The target, the bacterial UPF0102 protein HGMM_F04B01C07: MNRRQALGKWGEETARRYLLNRGYHILEQNVRTPYGEIDLIVQRVDDPIVVFVEVKTRASSSLGWPEESVTLRKASHLLASADHYAAEHGIESWQIDVISIIGTPGKGYRLRHFENALGG

The starting binder, a nanobody (VHH): QVQLQESGGGLVQPGGSLRLSCAASGFTLSDYDMSWVRQAPGEGREWVSSIQGDDGDTYYADSVKGRFTIARDNVKNTLYLLMDSLKSDDTAVYYCARGENRRTGRFSWGQGTQVTVSS

Predicted complex (target, then binder):
Amino acid sequence: MNRRQALGKWGEETARRYLLNRGYHILEQNVRTPYGEIDLIVQRVDDPIVVFVEVKTRASSSLGWPEESVTLRKASHLLASADHYAAEHGIESWQIDVISIIGTPGKGYRLRHFENALGG
Amino acid sequence: QVQLQESGGGLVQPGGSLRLSCAASGFTLSDYDMSWVRQAPGEGREWVSSIQGDDGDTYYADSVKGRFTIARDNVKNTLYLLMDSLKSDDTAVYYCARGENRRTGRFSWGQGTQVTVSS
Repeated sequence: MNRRQALGKWGEETARRYLLNRGYHILEQNVRTPYGEIDLIVQRVDDPIVVFVEVKTRASSSLGWPEESVTLRKASHLLASADHYAAEHGIESWQIDVISIIGTPGKGYRLRHFENALGG
Repeated sequence: QVQLQESGGGLVQPGGSLRLSCAASGFTLSDYDMSWVRQAPGEGREWVSSIQGDDGDTYYADSVKGRFTIARDNVKNTLYLLMDSLKSDDTAVYYCARGENRRTGRFSWGQGTQVTVSS
């Protein structure tokens, strides 16, 4: 596993723990669809909305927090993947969240959670 | 058949303590992620605490950290919520819930037990 893959895996694990600490149940991880991969599929125990989560991780530690947004192309792939998964599993209500992480294992990190980032 | 039955609620003064129980039948409790959720009058449901199935890691809402403890007894197949330093804001019906693996939109719920914190 190269450094980029290791950082990505660490980021996904960090996002998983963050979500568990906020009352989410993890339904699936690293799910492949015909339109791309979905990093995390989660649901709050108290909420029927299924949440598809895109995790973005960067190693930069001190450049400030950039505005993170999903490009139109990435938005199309994420929406198609989520829609496909939702259709397969009879999911009526869902949204896409983005979790952005800056940091590396053992050196601290900052996290931003953008709920319903592709609202629409 | 899967059943969850909560008990141990009641009326308690602020600063008091209670232990809630959730007796599980029809499944092995440690095979599933389990949660406590509460609903105050006129409010939506609020997640309180969870315990992961296999590894036993525990998680708490900020509003209850340091005051509440989730635990399980695998011999009795029972989930607990130990509540200390109770506040009036903790007044709610408390439910236990079982998470489903790889199946969305489905949780198994108990019927709830009332906790009232009033002086």

The site ran from a target helix carrying Leu20 and Asn21, along a strand from His25 to Glu28, and across to Gln43 and the loop holding Val45. The nanobody met the helix with CDR2 and the strand with CDR1 and CDR3, while framework and loop residues gathered around Val45. Numbering is sequential along each chain and follows no antibody scheme.

Each design made one swap in the parent sequence, meaning the best one found up to that point. Every structure and every change in binding described here was predicted, and none was measured.

The first design was Gly99→Leu in CDR3, where the glycine only grazed the target's His25. It ranked about level with the parent sequence and was not kept. The leucine lay against the target's His25 and Leu27, and His25 gained a hydrogen bond from the binder's Ser35 while losing those from Asp33 and the Glu100 backbone. The gains and losses may simply have cancelled.

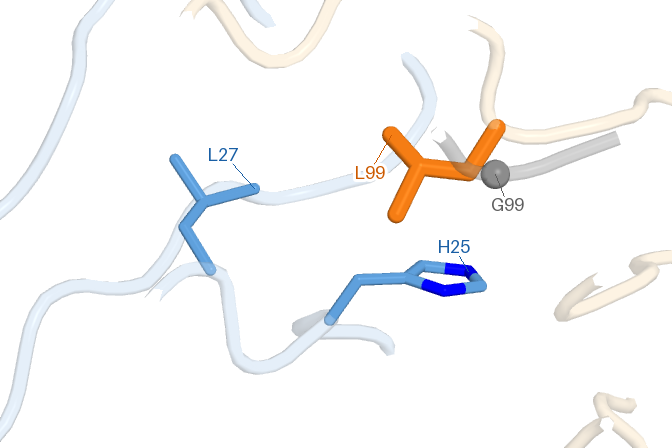
Gly99→Leu beside the target's His25 and Leu27, with the old side chain in gray, the new one in orange and target residues in blue. Only one of the repeated predictions is pictured each time, with dashes for its possible hydrogen bonds; a bond that most other predictions lack is treated as absent in the text.

In CDR2, Tyr59→Thr replaced a ring that rested on Leu20 and Asn21 of the target helix. This design underperformed badly in silico. No reliable bound arrangement emerged, so there were no new contacts to inspect. A plausible reading is that threonine was too short to cover the surface that the broad tyrosine ring had reached.

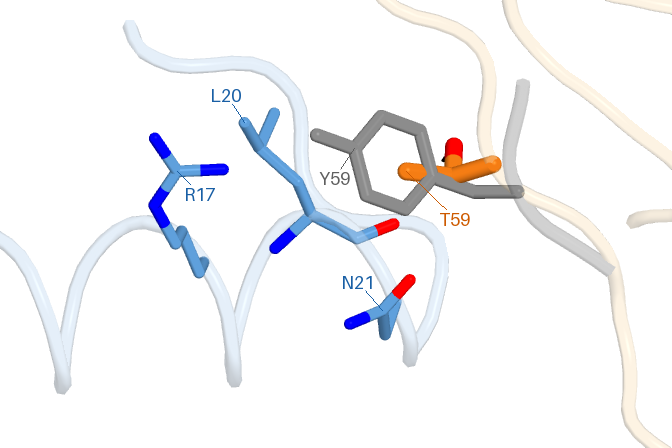
Tyr59→Thr with the target's Arg17, Leu20 and Asn21.

Gly105→Gln added a side chain to a CDR3 residue whose backbone hydrogen-bonded to the target's Gln43. It ranked far lower, and the nanobody could not be placed with confidence. Glycine lets a backbone approach a surface closely and bend in ways other residues resist, and either property could have mattered here.

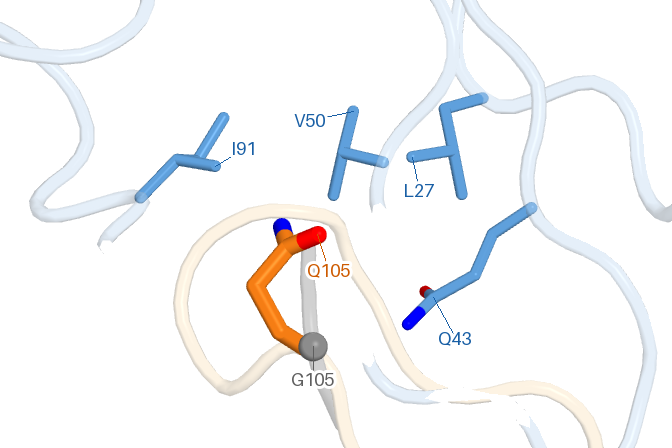
Gly105→Gln among the target's Leu27, Gln43, Val50 and Ile91.

At the base of CDR3, Ala97→Ser altered a residue in faint contact with the target's Val45. The ranking hardly moved, and alanine stayed. Serine brushed Val45 just as lightly, which suggests that an added hydroxyl offered little to this nonpolar neighbor.

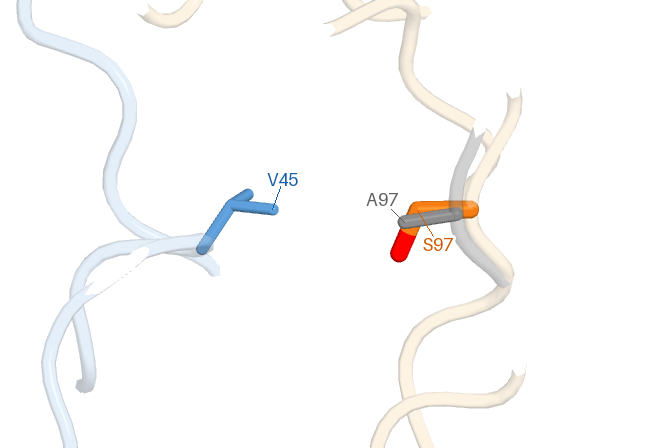
Ala97→Ser next to the target's Val45.

Gly105→Tyr returned to the glycine that bonded through its backbone to the target's Gln43. The design fell far below the parent sequence, again without a trustworthy model of the complex. With a flexible polar residue and an aromatic one faring alike, the likely problem was having a sizeable side chain there at all.

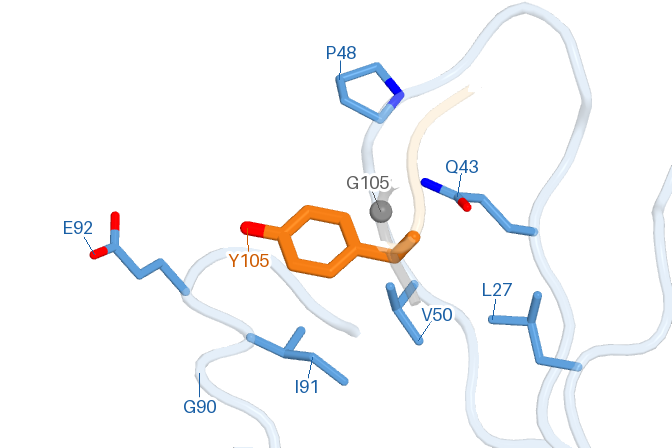
Gly105→Tyr with nearby target residues, including Leu27, Gln43, Val50 and Ile91.

Ala97→Val put a branched side chain where alanine had only skimmed the target's Val45. This design outperformed the parent sequence in silico and took its place. The new valine packed against Val45, although the binder's Trp109 lost its own contact there. Since serine had made no real difference, the benefit probably came from extra nonpolar bulk reaching a hydrophobic partner.

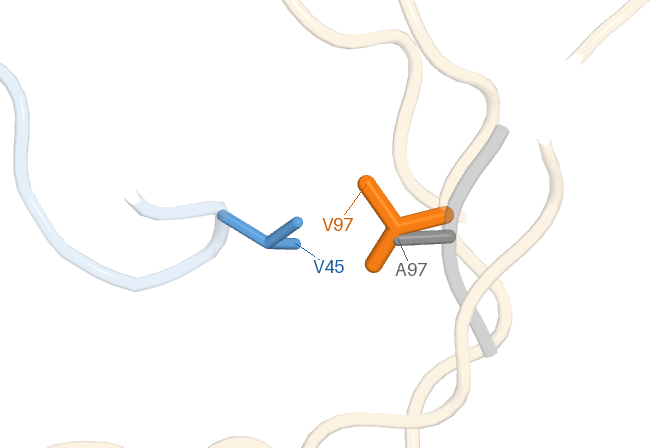
Ala97→Val next to the target's Val45.

With Val97 in place, Ser35→Met changed a CDR1 residue that also sat against the target's Val45. It ranked higher and was carried forward. The methionine itself made only slight contact with Val45, but the binder's Trp109 settled back onto that residue. Meanwhile, the binder's Trp47 lost a backbone hydrogen bond to the target's Asp46, and its Phe107 came away from the target's Gln43. These mixed changes do not clearly explain the gain, though methionine may have helped arrange its neighbors.

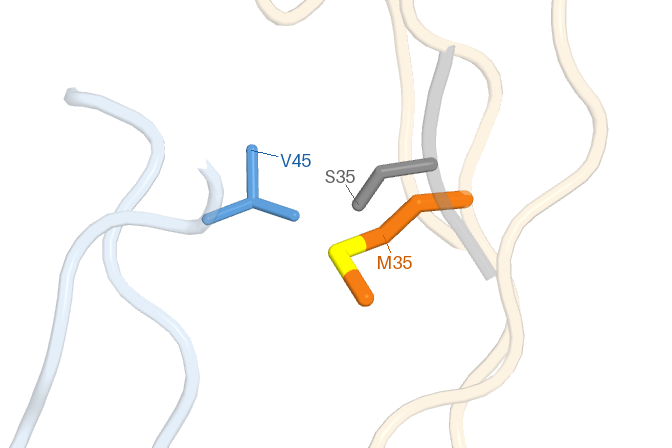
Ser35→Met alongside the target's Val45.

Nearby in CDR1, Asp33→Ile exchanged a small acidic residue lying against the target's His25 for a hydrophobic one. The result ranked far lower, with no dependable placement on the target. Aspartate had hydrogen-bonded to this histidine in the starting design, so the spot may suit a compact polar group better than a branched hydrocarbon.

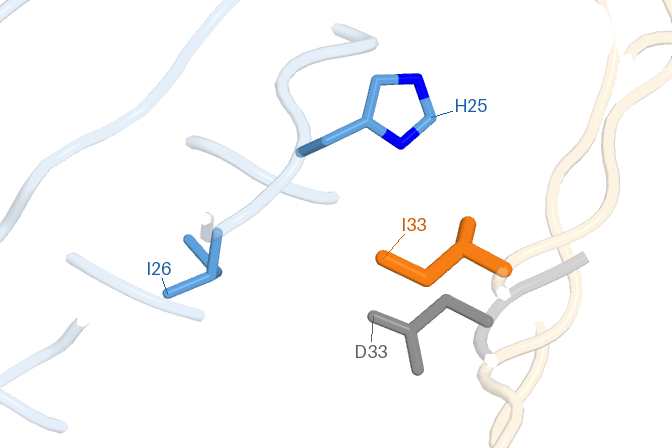
Asp33→Ile with the target's His25 and Ile26.

Phe107→Ile replaced a CDR3 ring that spanned the target's His25 and Val45. It underperformed by a wide margin in silico, and the predicted complex was too uncertain to interpret. Both side chains are hydrophobic, so the reach and flat face of phenylalanine were probably what counted.

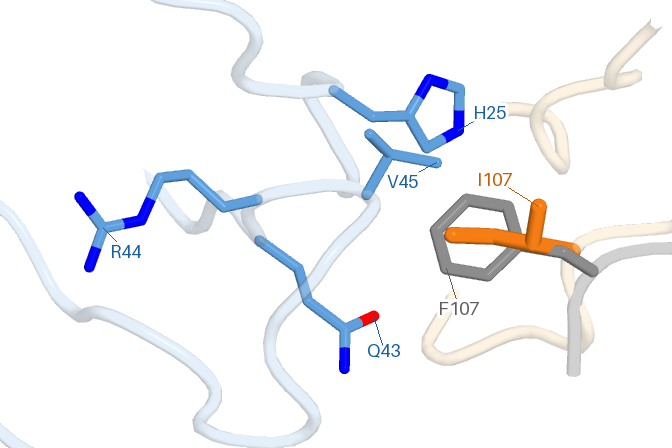
Phe107→Ile with the target's His25, Gln43, Arg44 and Val45.

Thr104→Gly removed a CDR3 side chain that nestled against the target's Leu27, Val50 and Ile91. The design ranked higher and became the parent sequence, keeping Val97 and Met35. Glycine only brushed those residues and the target's Gln43, while the binder's Phe107 regained its packing against Gln43. A smaller, more flexible residue may have let the loop seat itself better, outweighing the contacts that threonine had supplied.

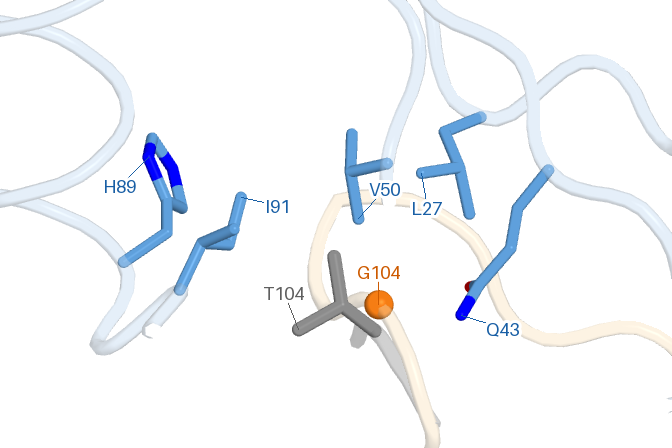
Thr104→Gly among the target's Leu27, Gln43, Val50, His89 and Ile91.

Gly104→Met then placed a long side chain at the same position, where glycine lightly touched the target's Leu27, Gln43, Val50 and Ile91. The ranking dropped steeply. Methionine did pack against the target's Leu27, Tyr85 and Ile91, so a shortage of contact was not the evident cause. Glycine had beaten both threonine and methionine, which suggests that bulk here interfered with the fit of the loop, even beside a hydrophobic patch.

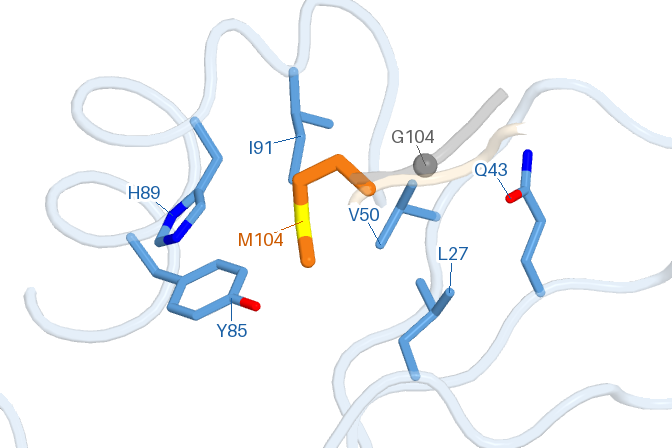
Gly104→Met with the target's Leu27, Gln43, Val50, Tyr85, His89 and Ile91.

Asn101→Ile changed a CDR3 residue in glancing contact with His25, Ile26 and Leu27 on the target strand. It underperformed the parent sequence in silico. Isoleucine kept only a light touch on Leu27, and the binder's neighboring Arg102 lost its salt bridge to the target's Glu28. The swap probably disturbed the loop enough to separate that charge pair, with no useful packing in return.

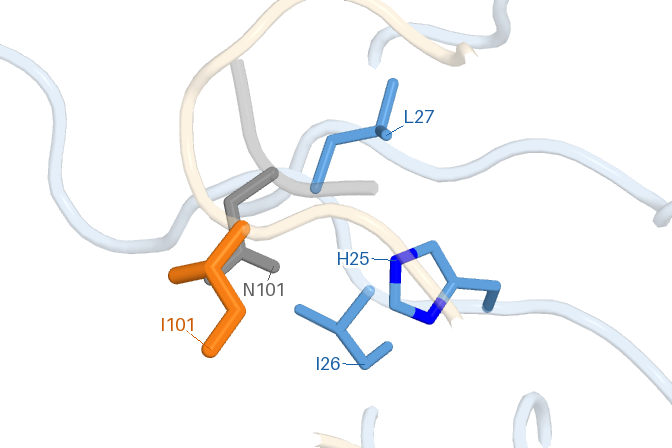
Asn101→Ile along the target's His25, Ile26 and Leu27.

One position earlier, Glu100→His replaced a residue that held the target's His25 through a backbone hydrogen bond. The design essentially tied with the parent sequence, so glutamate remained. Histidine preserved that bond, leaned on the target's Leu27 and hydrogen-bonded to its Gln43. However, the binder's Gly105 lost its backbone bond to Gln43, so the histidine may largely have traded one interaction for another.

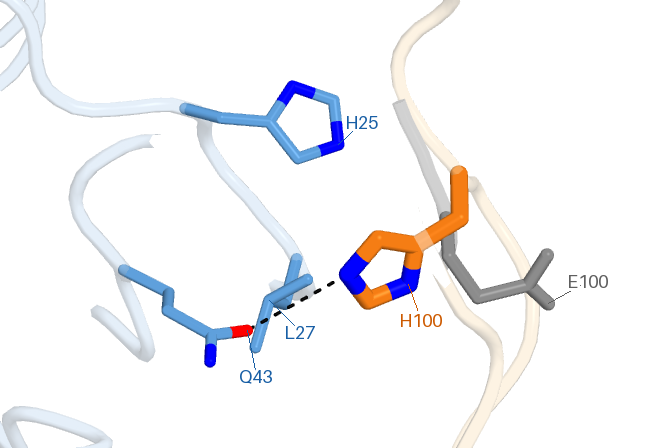
Glu100→His with the target's His25, Leu27 and Gln43.

Glu100→Ile put a hydrophobic residue in place of the same glutamate, with its backbone bond to the target's His25. This one ranked far lower. The bond survived, isoleucine packed against the target's His25 and Leu27, and the binder's Arg103 reached the target's His89. But the binder's Gly105 again let go of the target's Gln43, and Arg102 lost both its packing and its salt bridge with the target's Glu28. Histidine had spared that bridge and offered Gln43 a replacement bond, which may explain the different outcomes.

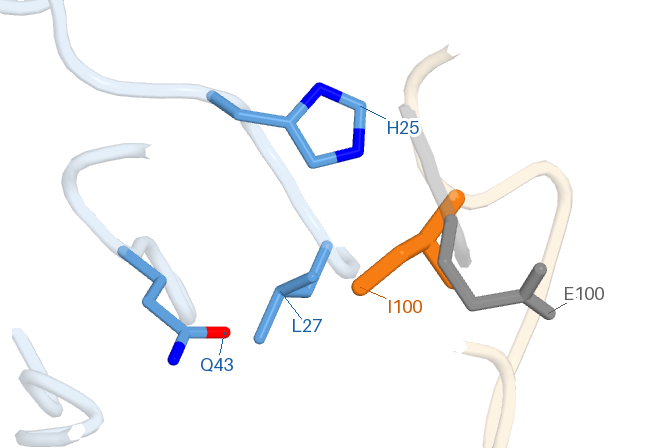
Glu100→Ile with the target's His25, Leu27 and Gln43.

Back in CDR2, Gln52→Glu gave a negative charge to a residue resting on the target's Leu20. The design heavily underperformed in silico. Glutamate formed a salt bridge with the target's Arg16 in place of the Leu20 contact. Charged groups are costly to strip of water, and the new pairing may not have repaid that cost or the lost packing.

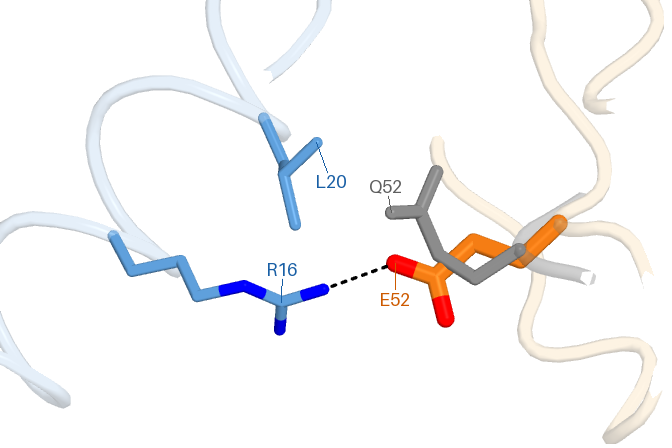
Gln52→Glu near the target's Arg16 and Leu20.

Phe107→Leu revisited the CDR3 ring, which now lay across the target's His25, Gln43 and Val45. It ranked far below the parent sequence. Leucine retained only Val45, and along the binder's loop Arg103 met the target's His89 while Arg102 parted from the target's Glu28, losing the salt bridge. Together with the isoleucine result, this suggests that the ring both covered the site and helped hold CDR3 in position.

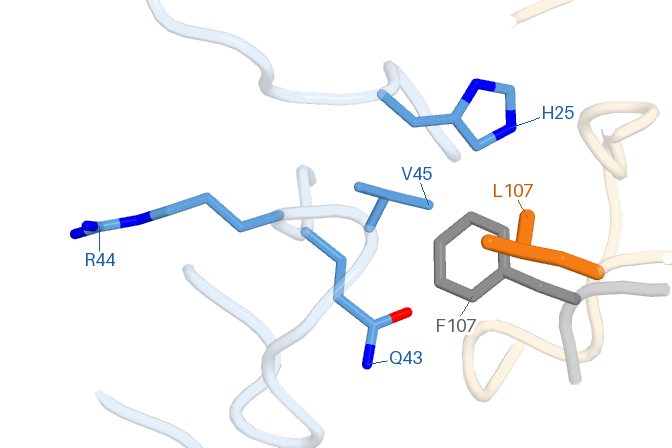
Phe107→Leu with the target's His25, Gln43, Arg44 and Val45.

Gln52→Lys brought a positive charge to the position where glutamine leaned on the target's Leu20. The design ranked much lower. Lysine ended up near the target's positively charged Arg16, and the nanobody shifted on the target. Repulsion probably contributed, but since the opposite charge had also fared poorly, the broader inference is that a neutral residue against Leu20 suited this spot.

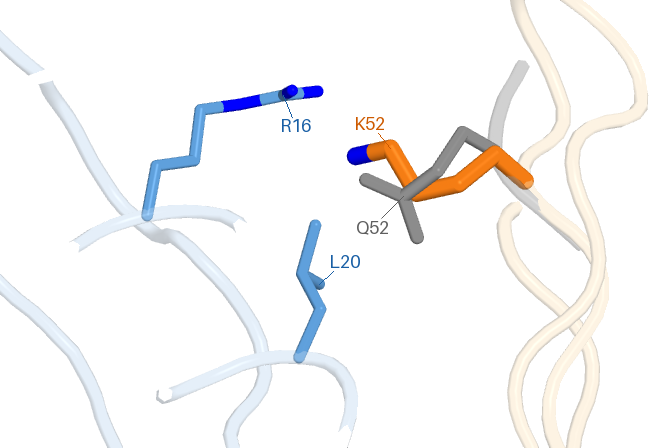
Gln52→Lys near the target's Arg16 and Leu20.

The best design overall carried Ser35→Met/Ala97→Val/Thr104→Gly. It ranked far higher than the starting nanobody, and its interface was predicted with confidence.

Its sequence: QVQLQESGGGLVQPGGSLRLSCAASGFTLSDYDMMWVRQAPGEGREWVSSIQGDDGDTYYADSVKGRFTIARDNVKNTLYLLMDSLKSDDTAVYYCVRGENRRGGRFSWGQGTQVTVSS

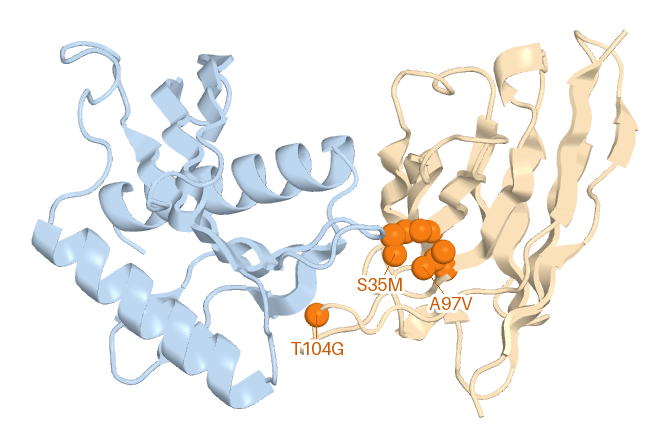
The whole final complex, with the target in pale blue, the binder in pale orange and the side chains that differ from the start as orange spheres.

For this target, the predictions favored a nonpolar enclosure around Val45, built in the best design from the binder's Met35, Val37, Val97, Phe107 and Trp109. Valine served better than alanine or serine at binder position 97, and methionine better than serine at 35. Position 107 called for a ring able to reach the target's His25 and Gln43 as well, and neither leucine nor isoleucine could stand in. Against the target helix, the favored binder kept the aromatic Trp47 and Tyr59 and a neutral Gln52, with a small polar Asp33 beside the target's His25.

In CDR3, the predictions favored glycine at 104 and 105, backbone hydrogen bonds from Glu100 and Gly105 to the target's His25 and Gln43, and an Arg102 salt bridge to the target's Glu28. They argued against bulk at binder positions 104 and 105, either charge at 52, a branched hydrophobe at 33, a short side chain at 59, and swaps that pulled Arg102 off its partner, even when these added contacts elsewhere.